The target was a KEOPS complex subunit from Thermoprotei.

Target sequence: MRFSVIINLGLDDVDTAKAVSNALRPDDTDVPEGFSLKNYVINNSLIYVVNAVIDDSKKILTLNNVVDDILRHIILALSSIKSSR

Starting minibinder: SREARSAKLEKAFLAIADWIFGPLPPNAPAPPPPPGGVTITLHAEDDDGNEREMPVRMSLEELERRLAARAAQ

Predicted structure:
Amino acid sequence: MRFSVIINLGLDDVDTAKAVSNALRPDDTDVPEGFSLKNYVINNSLIYVVNAVIDDSKKILTLNNVVDDILRHIILALSSIKSSR
Amino acid sequence: SREARSAKLEKAFLAIADWIFGPLPPNAPAPPPPPGGVTITLHAEDDDGNEREMPVRMSLEELERRLAARAAQ
Repeated sequence: MRFSVIINLGLDDVDTAKAVSNALRPDDTDVPEGFSLKNYVINNSLIYVVNAVIDDSKKILTLNNVVDDILRHIILALSSIKSSR
Repeated sequence: SREARSAKLEKAFLAIADWIFGPLPPNAPAPPPPPGGVTITLHAEDDDGNEREMPVRMSLEELERRLAARAAQ
């Protein structure tokens, strides 16, 4: 089974979207086997895509942890950007 | 069987959707979020061509609230 989690974050301007994108850029060495993490900036939006091949129940937990971690880093990055302004 | 594989996709999809979204919102679509909102879409497919998809929209404030509640569990 193949799963995709697509996070579309609407931001105030493209510079904010780029700042969040750079803060969230995945490290290839930390990506679990069977997982693919990428993000893009399109206009004022950050698009973060997680793709996963789920062949057992342990990978369901891994996907949940990966998504949860990404969402928490999004909140932290936005808080950091807001504080610096 | 195909029925068993289709049920397997359904079960896995709902488990992941319940984790990501928490208690699912009412079936009525939320109004479009203001700038600074988020849409999270879960999509799944198997080798038999069965597909499930669920887009959920929320504000960043609601997202933060859900993440905080999950950390407290």

All structures and binding changes here were computed predictions, not measurements.

## Design 1: L42H + L67Y

Binder L42, on the strand, only grazed target F3, S4 and V5, while L67, on the second helix, lay against target L71 and R72. The pair was predicted to be very harmful.

H42 contacted target V5, and Y67 spread over target D68, L71, R72 and I75, hydrogen bonding to D68. The binder's first helix rearranged its contacts, losing some with target M1 and F3. A polar histidine may have suited its greasy surroundings poorly, though the tyrosine could also have been responsible.

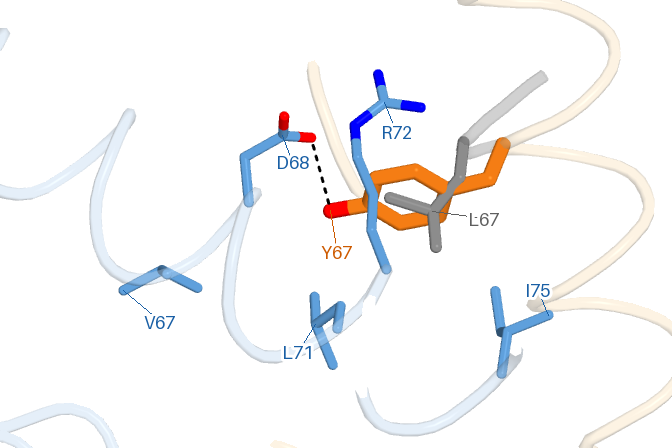
L67Y beside target D68, L71, R72 and I75, with the old side chain gray, the new one orange and target residues blue. In every panel, a dashed line is a polar contact in that particular model; the description keeps to bonds found in a majority of the models.

## Design 2: I16V + G37W

On the binder's first helix, I16 touched target F3, I60 and L63, and on its strand, G37 made a backbone hydrogen bond with target G10. These edits were predicted to be helpful, and the result became the parent sequence.

The smaller V16 still reached target F3 and L63, and W37 kept the backbone bond. In the binder's loop, P33 now met target N8, and P35 met target L11 and D12. Replacing a flexible glycine may have steadied that loop, but neither edit was tested alone.

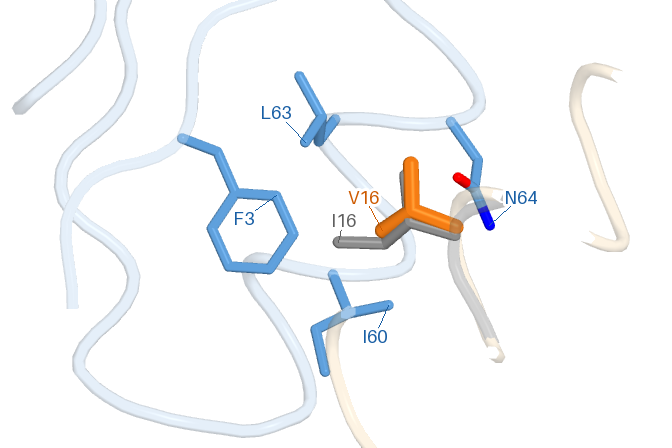
I16V with target F3, I60, L63 and N64.

## Design 3: A44M + L63R

Binder A44, on the strand, rested on target F3, and binder L63, on the second helix, on target L71. Lengthening both was predicted to be harmful.

M44 added a contact with target M1, and R63 stayed on target L71. However, binder K8, A12 and L60 lost contact with target M1, F3 and L78, respectively. The longer side chains may have nudged both helices out of position.

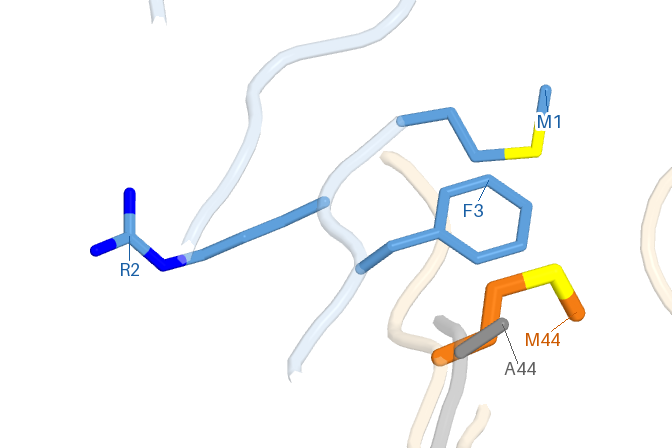
A44M with target M1, R2 and F3.

## Design 4: P34N + R70Y

P34, in the binder's loop, only brushed target G10, whereas R70, on the second helix, formed a salt bridge with target D68 close to the like-charged target R72. This design was predicted to be harmful.

N34 remained peripheral, Y70 hardly reached target R72, and binder P33 came off target N8. Losing the salt bridge, loosening the loop by removing a proline, or both could explain the result.

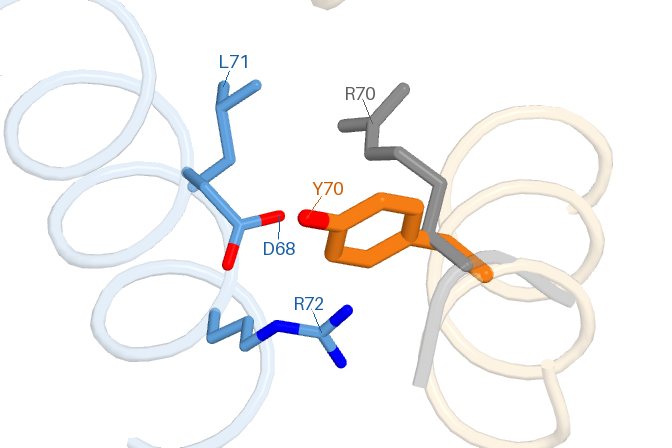
R70Y with target D68, L71 and R72.

## Design 5: A12R + L67K

A12, on the binder's first helix, sat against target M1 and F3, and L67 against target L71 and R72. Making both positive was predicted to be harmful.

R12 touched target M1, D56 and I60 but left F3, as did binder L42. K67 formed a salt bridge with target D68 and touched I75, giving up L71 and R72. The new charge pair probably could not offset the disturbed hydrophobic packing.

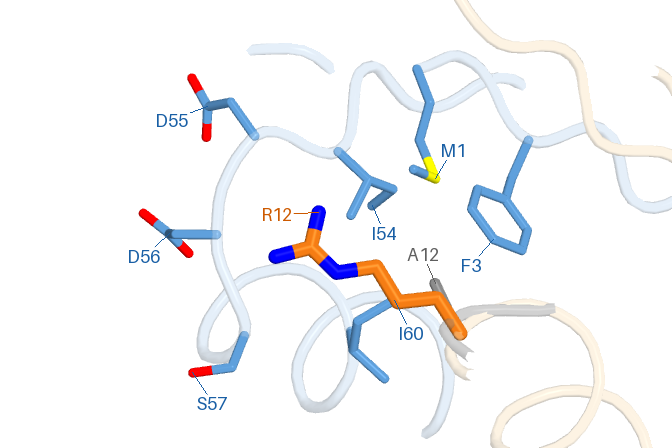
A12R with target M1, F3, D56 and I60.

## Design 6: F13Y + L63F

Binder F13, on the first helix, was only marginally in contact with target F3, and binder L63 leaned on target L71. The two edits were predicted to be harmful.

Y13 and F63 made much the same contacts as their predecessors, while binder L60 lost target L78 and L67 gained target D68. An aromatic ring at position 63 may have shifted the second helix, although the contacts gave no firm explanation.

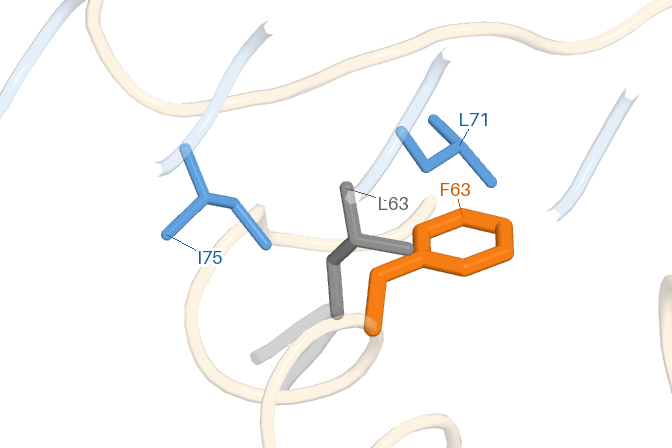
L63F with target L71 and I75.

## Design 7: T39D + L67E

T39, on the binder's strand, paired through its backbone with target N8, and L67 still covered target L71 and R72. Introducing two acids was predicted to be helpful, and both were carried into the parent sequence.

D39 preserved the backbone bond. E67 lay against target L71 and I75, despite approaching the like-charged D68, and binder R70 was no longer near target R72. Relief of that repulsion may have helped, but the gain could not be assigned to either edit.

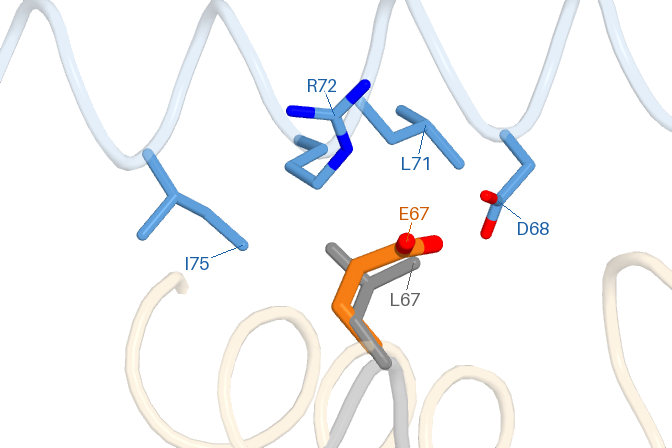
L67E with target D68, L71, R72 and I75.

## Design 8: K8A + L63Q

K8, on the binder's first helix, touched target M1, and binder L63 at this point contacted target L71 and I75. The combination was predicted to be helpful and became the new parent sequence.

A8 scarcely reached target M1, and Q63 retained target L71. Binder E67 moved away from target D68 to lie against R72 and hydrogen bond to its backbone. That better setting for the acid plausibly outweighed the contacts lost with target I75.

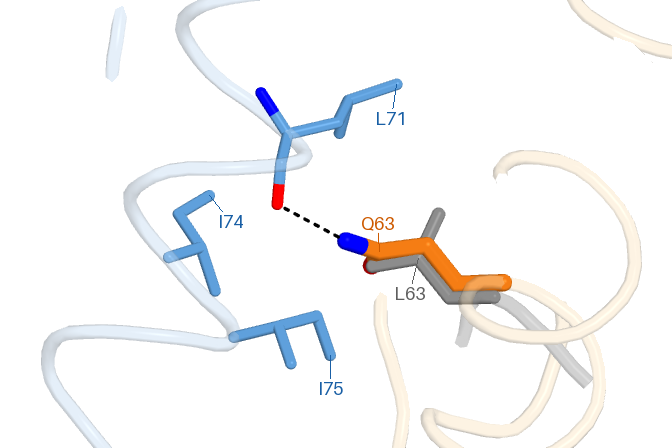
L63Q with target L71, I74 and I75.

## Design 9: W19F + E67R

W19, on the binder's first helix, rested on target N64 and hydrogen bonded to its backbone. E67 did the same with target R72 and also touched L71. Replacing them was predicted to be harmful.

F19 contacted target N64 and D68 but lacked tryptophan's ring NH, a hydrogen bond donor. R67 touched target D68 and put a positive charge beside R72. The loss of both hydrogen bonds and the added repulsion were likely causes.

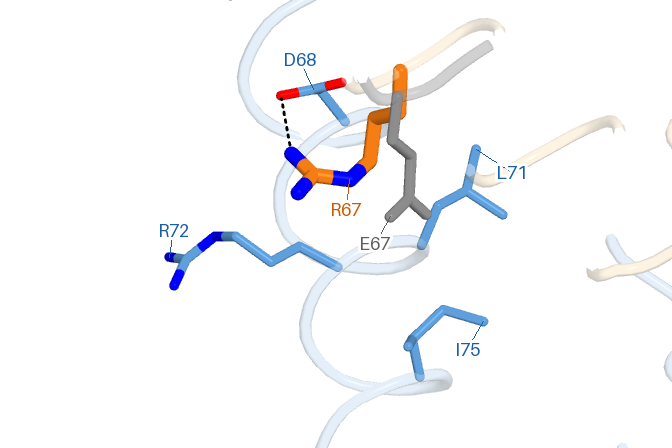
E67R with target D68, L71, R72 and I75.

## Design 10: A15E + E64Q

A15, on the binder's first helix, had no consistent target contact, and E64, on the second, just skimmed target I75. The edits were predicted to be harmless but no improvement, so the parent sequence was retained.

E15 and Q64 only grazed target I60 and I75, respectively, suggesting that these positions were too peripheral to matter much. A new salt bridge between binder E67 and target R72 brought no evident net benefit.

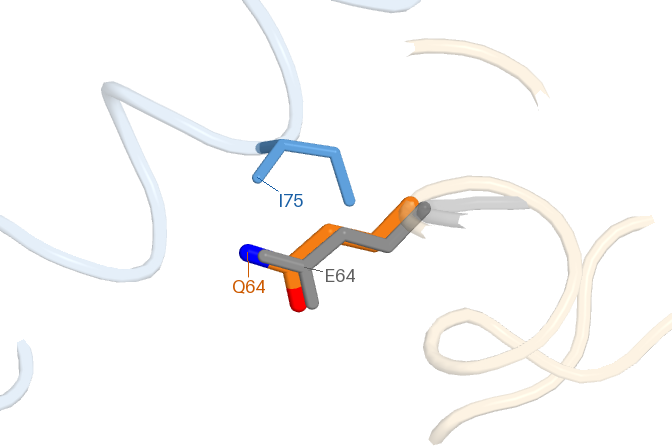
E64Q with target I75.

## Design 11: D46H + E67Q

D46, at the end of the binder's strand, lightly touched target M1 and R2, while E67 held target L71 and R72. Removing both acids was predicted to be very harmful.

H46 settled on target M1, and Q67 hydrogen bonded to target D68 and R72. Meanwhile, binder E45 and D47 both lost their salt bridges with target R2. D46 may therefore have helped position its acidic neighbours, though E67Q could have contributed to the damage.

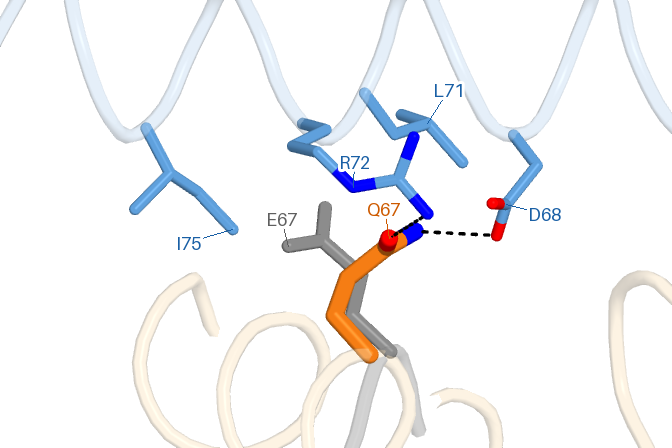
E67Q with target D68, L71, R72 and I75.

## Design 12: E64Q + E67R

Both edits fell on the binder's second helix, where E64 was at the fringe of target I75 and E67 engaged target L71 and R72. Together they were predicted to be harmful.

Q64 contacted target I75, and R67 formed a salt bridge with target D68 but sat near the positive R72. Binder I40 and L60 lost target I7 and L78, respectively. Since E64Q had been tolerated in design 10, E67R was the likelier cause.

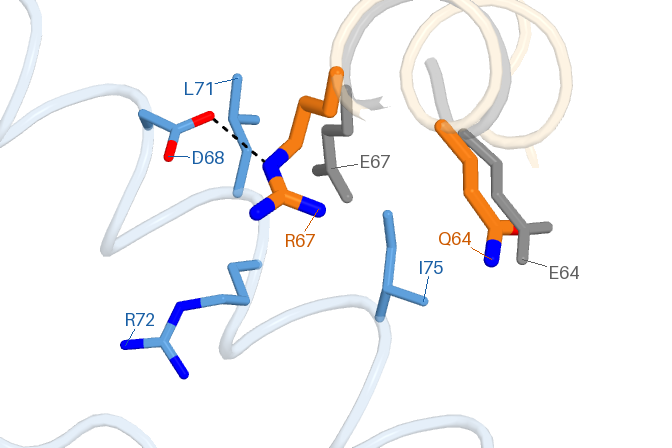
E64Q + E67R with target D68, L71, R72 and I75.

## Design 13: D39E + E45M

Along the binder's strand, D39 made a backbone hydrogen bond with target N8. E45 held target R2 through a backbone bond, side-chain packing and a salt bridge. This pair was predicted to be very harmful.

Both backbone bonds survived, but M45 neither packed against target R2 nor complemented its charge. Binder E67 gained a salt bridge with target R72 while losing its backbone bond and its contact with target L71. As in design 11, weaker charge pairing with target R2 was a plausible cause.

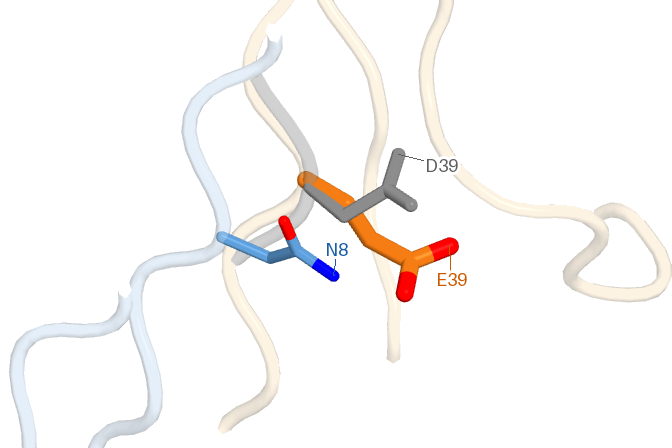
D39E with target N8.

## Design 14: E67Y + R70E

On the binder's second helix, E67 contacted target L71 and R72, and R70 formed a salt bridge with target D68. The design was predicted to be harmful.

Y67 covered target D68, L71, R72 and I75 and hydrogen bonded to D68, while E70 paired with target R72. Binder L60 traded target L78 for I74. These contacts looked reasonable and did not clearly explain the outcome.

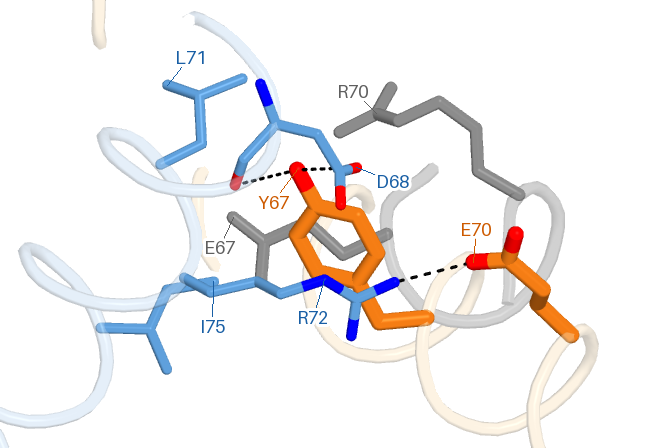
E67Y + R70E with target D68, L71, R72 and I75.

## Design 15: I40V + L60I

I40, on the binder's strand, spanned target I7 and L71, and L60, on the second helix, nestled among target L9, I75 and L78. These conservative edits were predicted to be harmful.

V40 no longer reached target L71, I60 lost target I75, and binder E67 slipped from target L71 and R72 toward the like-charged D68. This hydrophobic patch apparently depended on side-chain length and branching, with valine too short or isoleucine differently shaped.

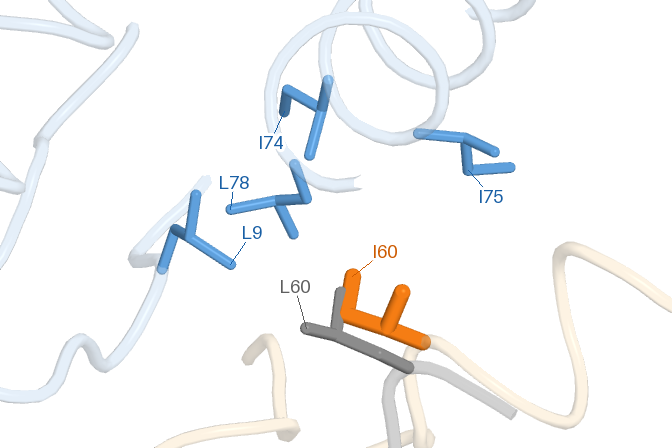
L60I with target L9, I74, I75 and L78.

## Design 16: P33W + D39N

Binder P33 met target N8 from the loop, and D39 bonded to the backbone of the same residue from the strand. Changing both was predicted to be very harmful.

W33 touched target N8 and G10, and N39 kept the backbone bond. However, binder P35 lost target L11, and E67 lost target L71 and its bond to R72. The bulky tryptophan may have distorted the loop, or the aspartate may have mattered in ways the contacts did not show.

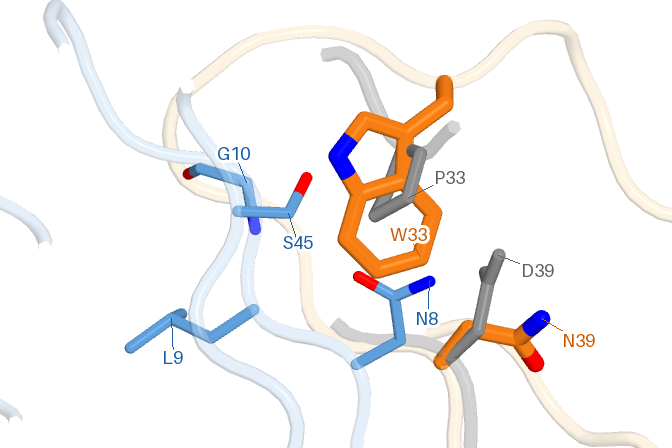
P33W + D39N with target N8, L9, G10 and S45.

## What the predictions favored

The best was design 8, carrying K8A + I16V + G37W + T39D + L63Q + L67E. It was predicted to bind far better than the start, with a confidently modelled interface.

Final sequence: SREARSAALEKAFLAVADWIFGPLPPNAPAPPPPPGWVDITLHAEDDDGNEREMPVRMSLEEQERREAARAAQ

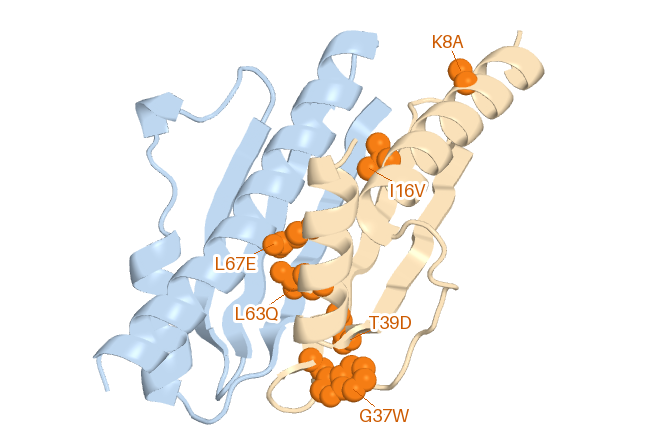
The final complex, with the target pale blue, the binder pale orange and side chains that differ from the start as orange spheres.

The predictions favored a binder strand, residues 36 to 45, paired backbone to backbone with the target strand from G10 to R2. Hydrophobic side chains packed around it: small A12 and A44 and medium-sized V16 and L42 on target F3, I40 on target I7 and L71, and L60 on target L9, I75 and L78. Binder prolines 33 and 35 covered target N8, L11 and D12.

The favored polar contacts were binder acids at 45 and 47 for target R2, tryptophan at 19 for the backbone of target N64, glutamate at 67 for target R72, and arginine at 70 for target D68. At binder position 63, glutamine appeared in a helpful design, unlike arginine or phenylalanine.

Because edits always came in pairs, these preferences remained inferences. The predictions argued against disrupting the salt bridges to target R2, enlarging binder A12 or A44, replacing P33 or P34, and placing a positive residue or tyrosine at binder position 67, even where the new side chain gained contacts.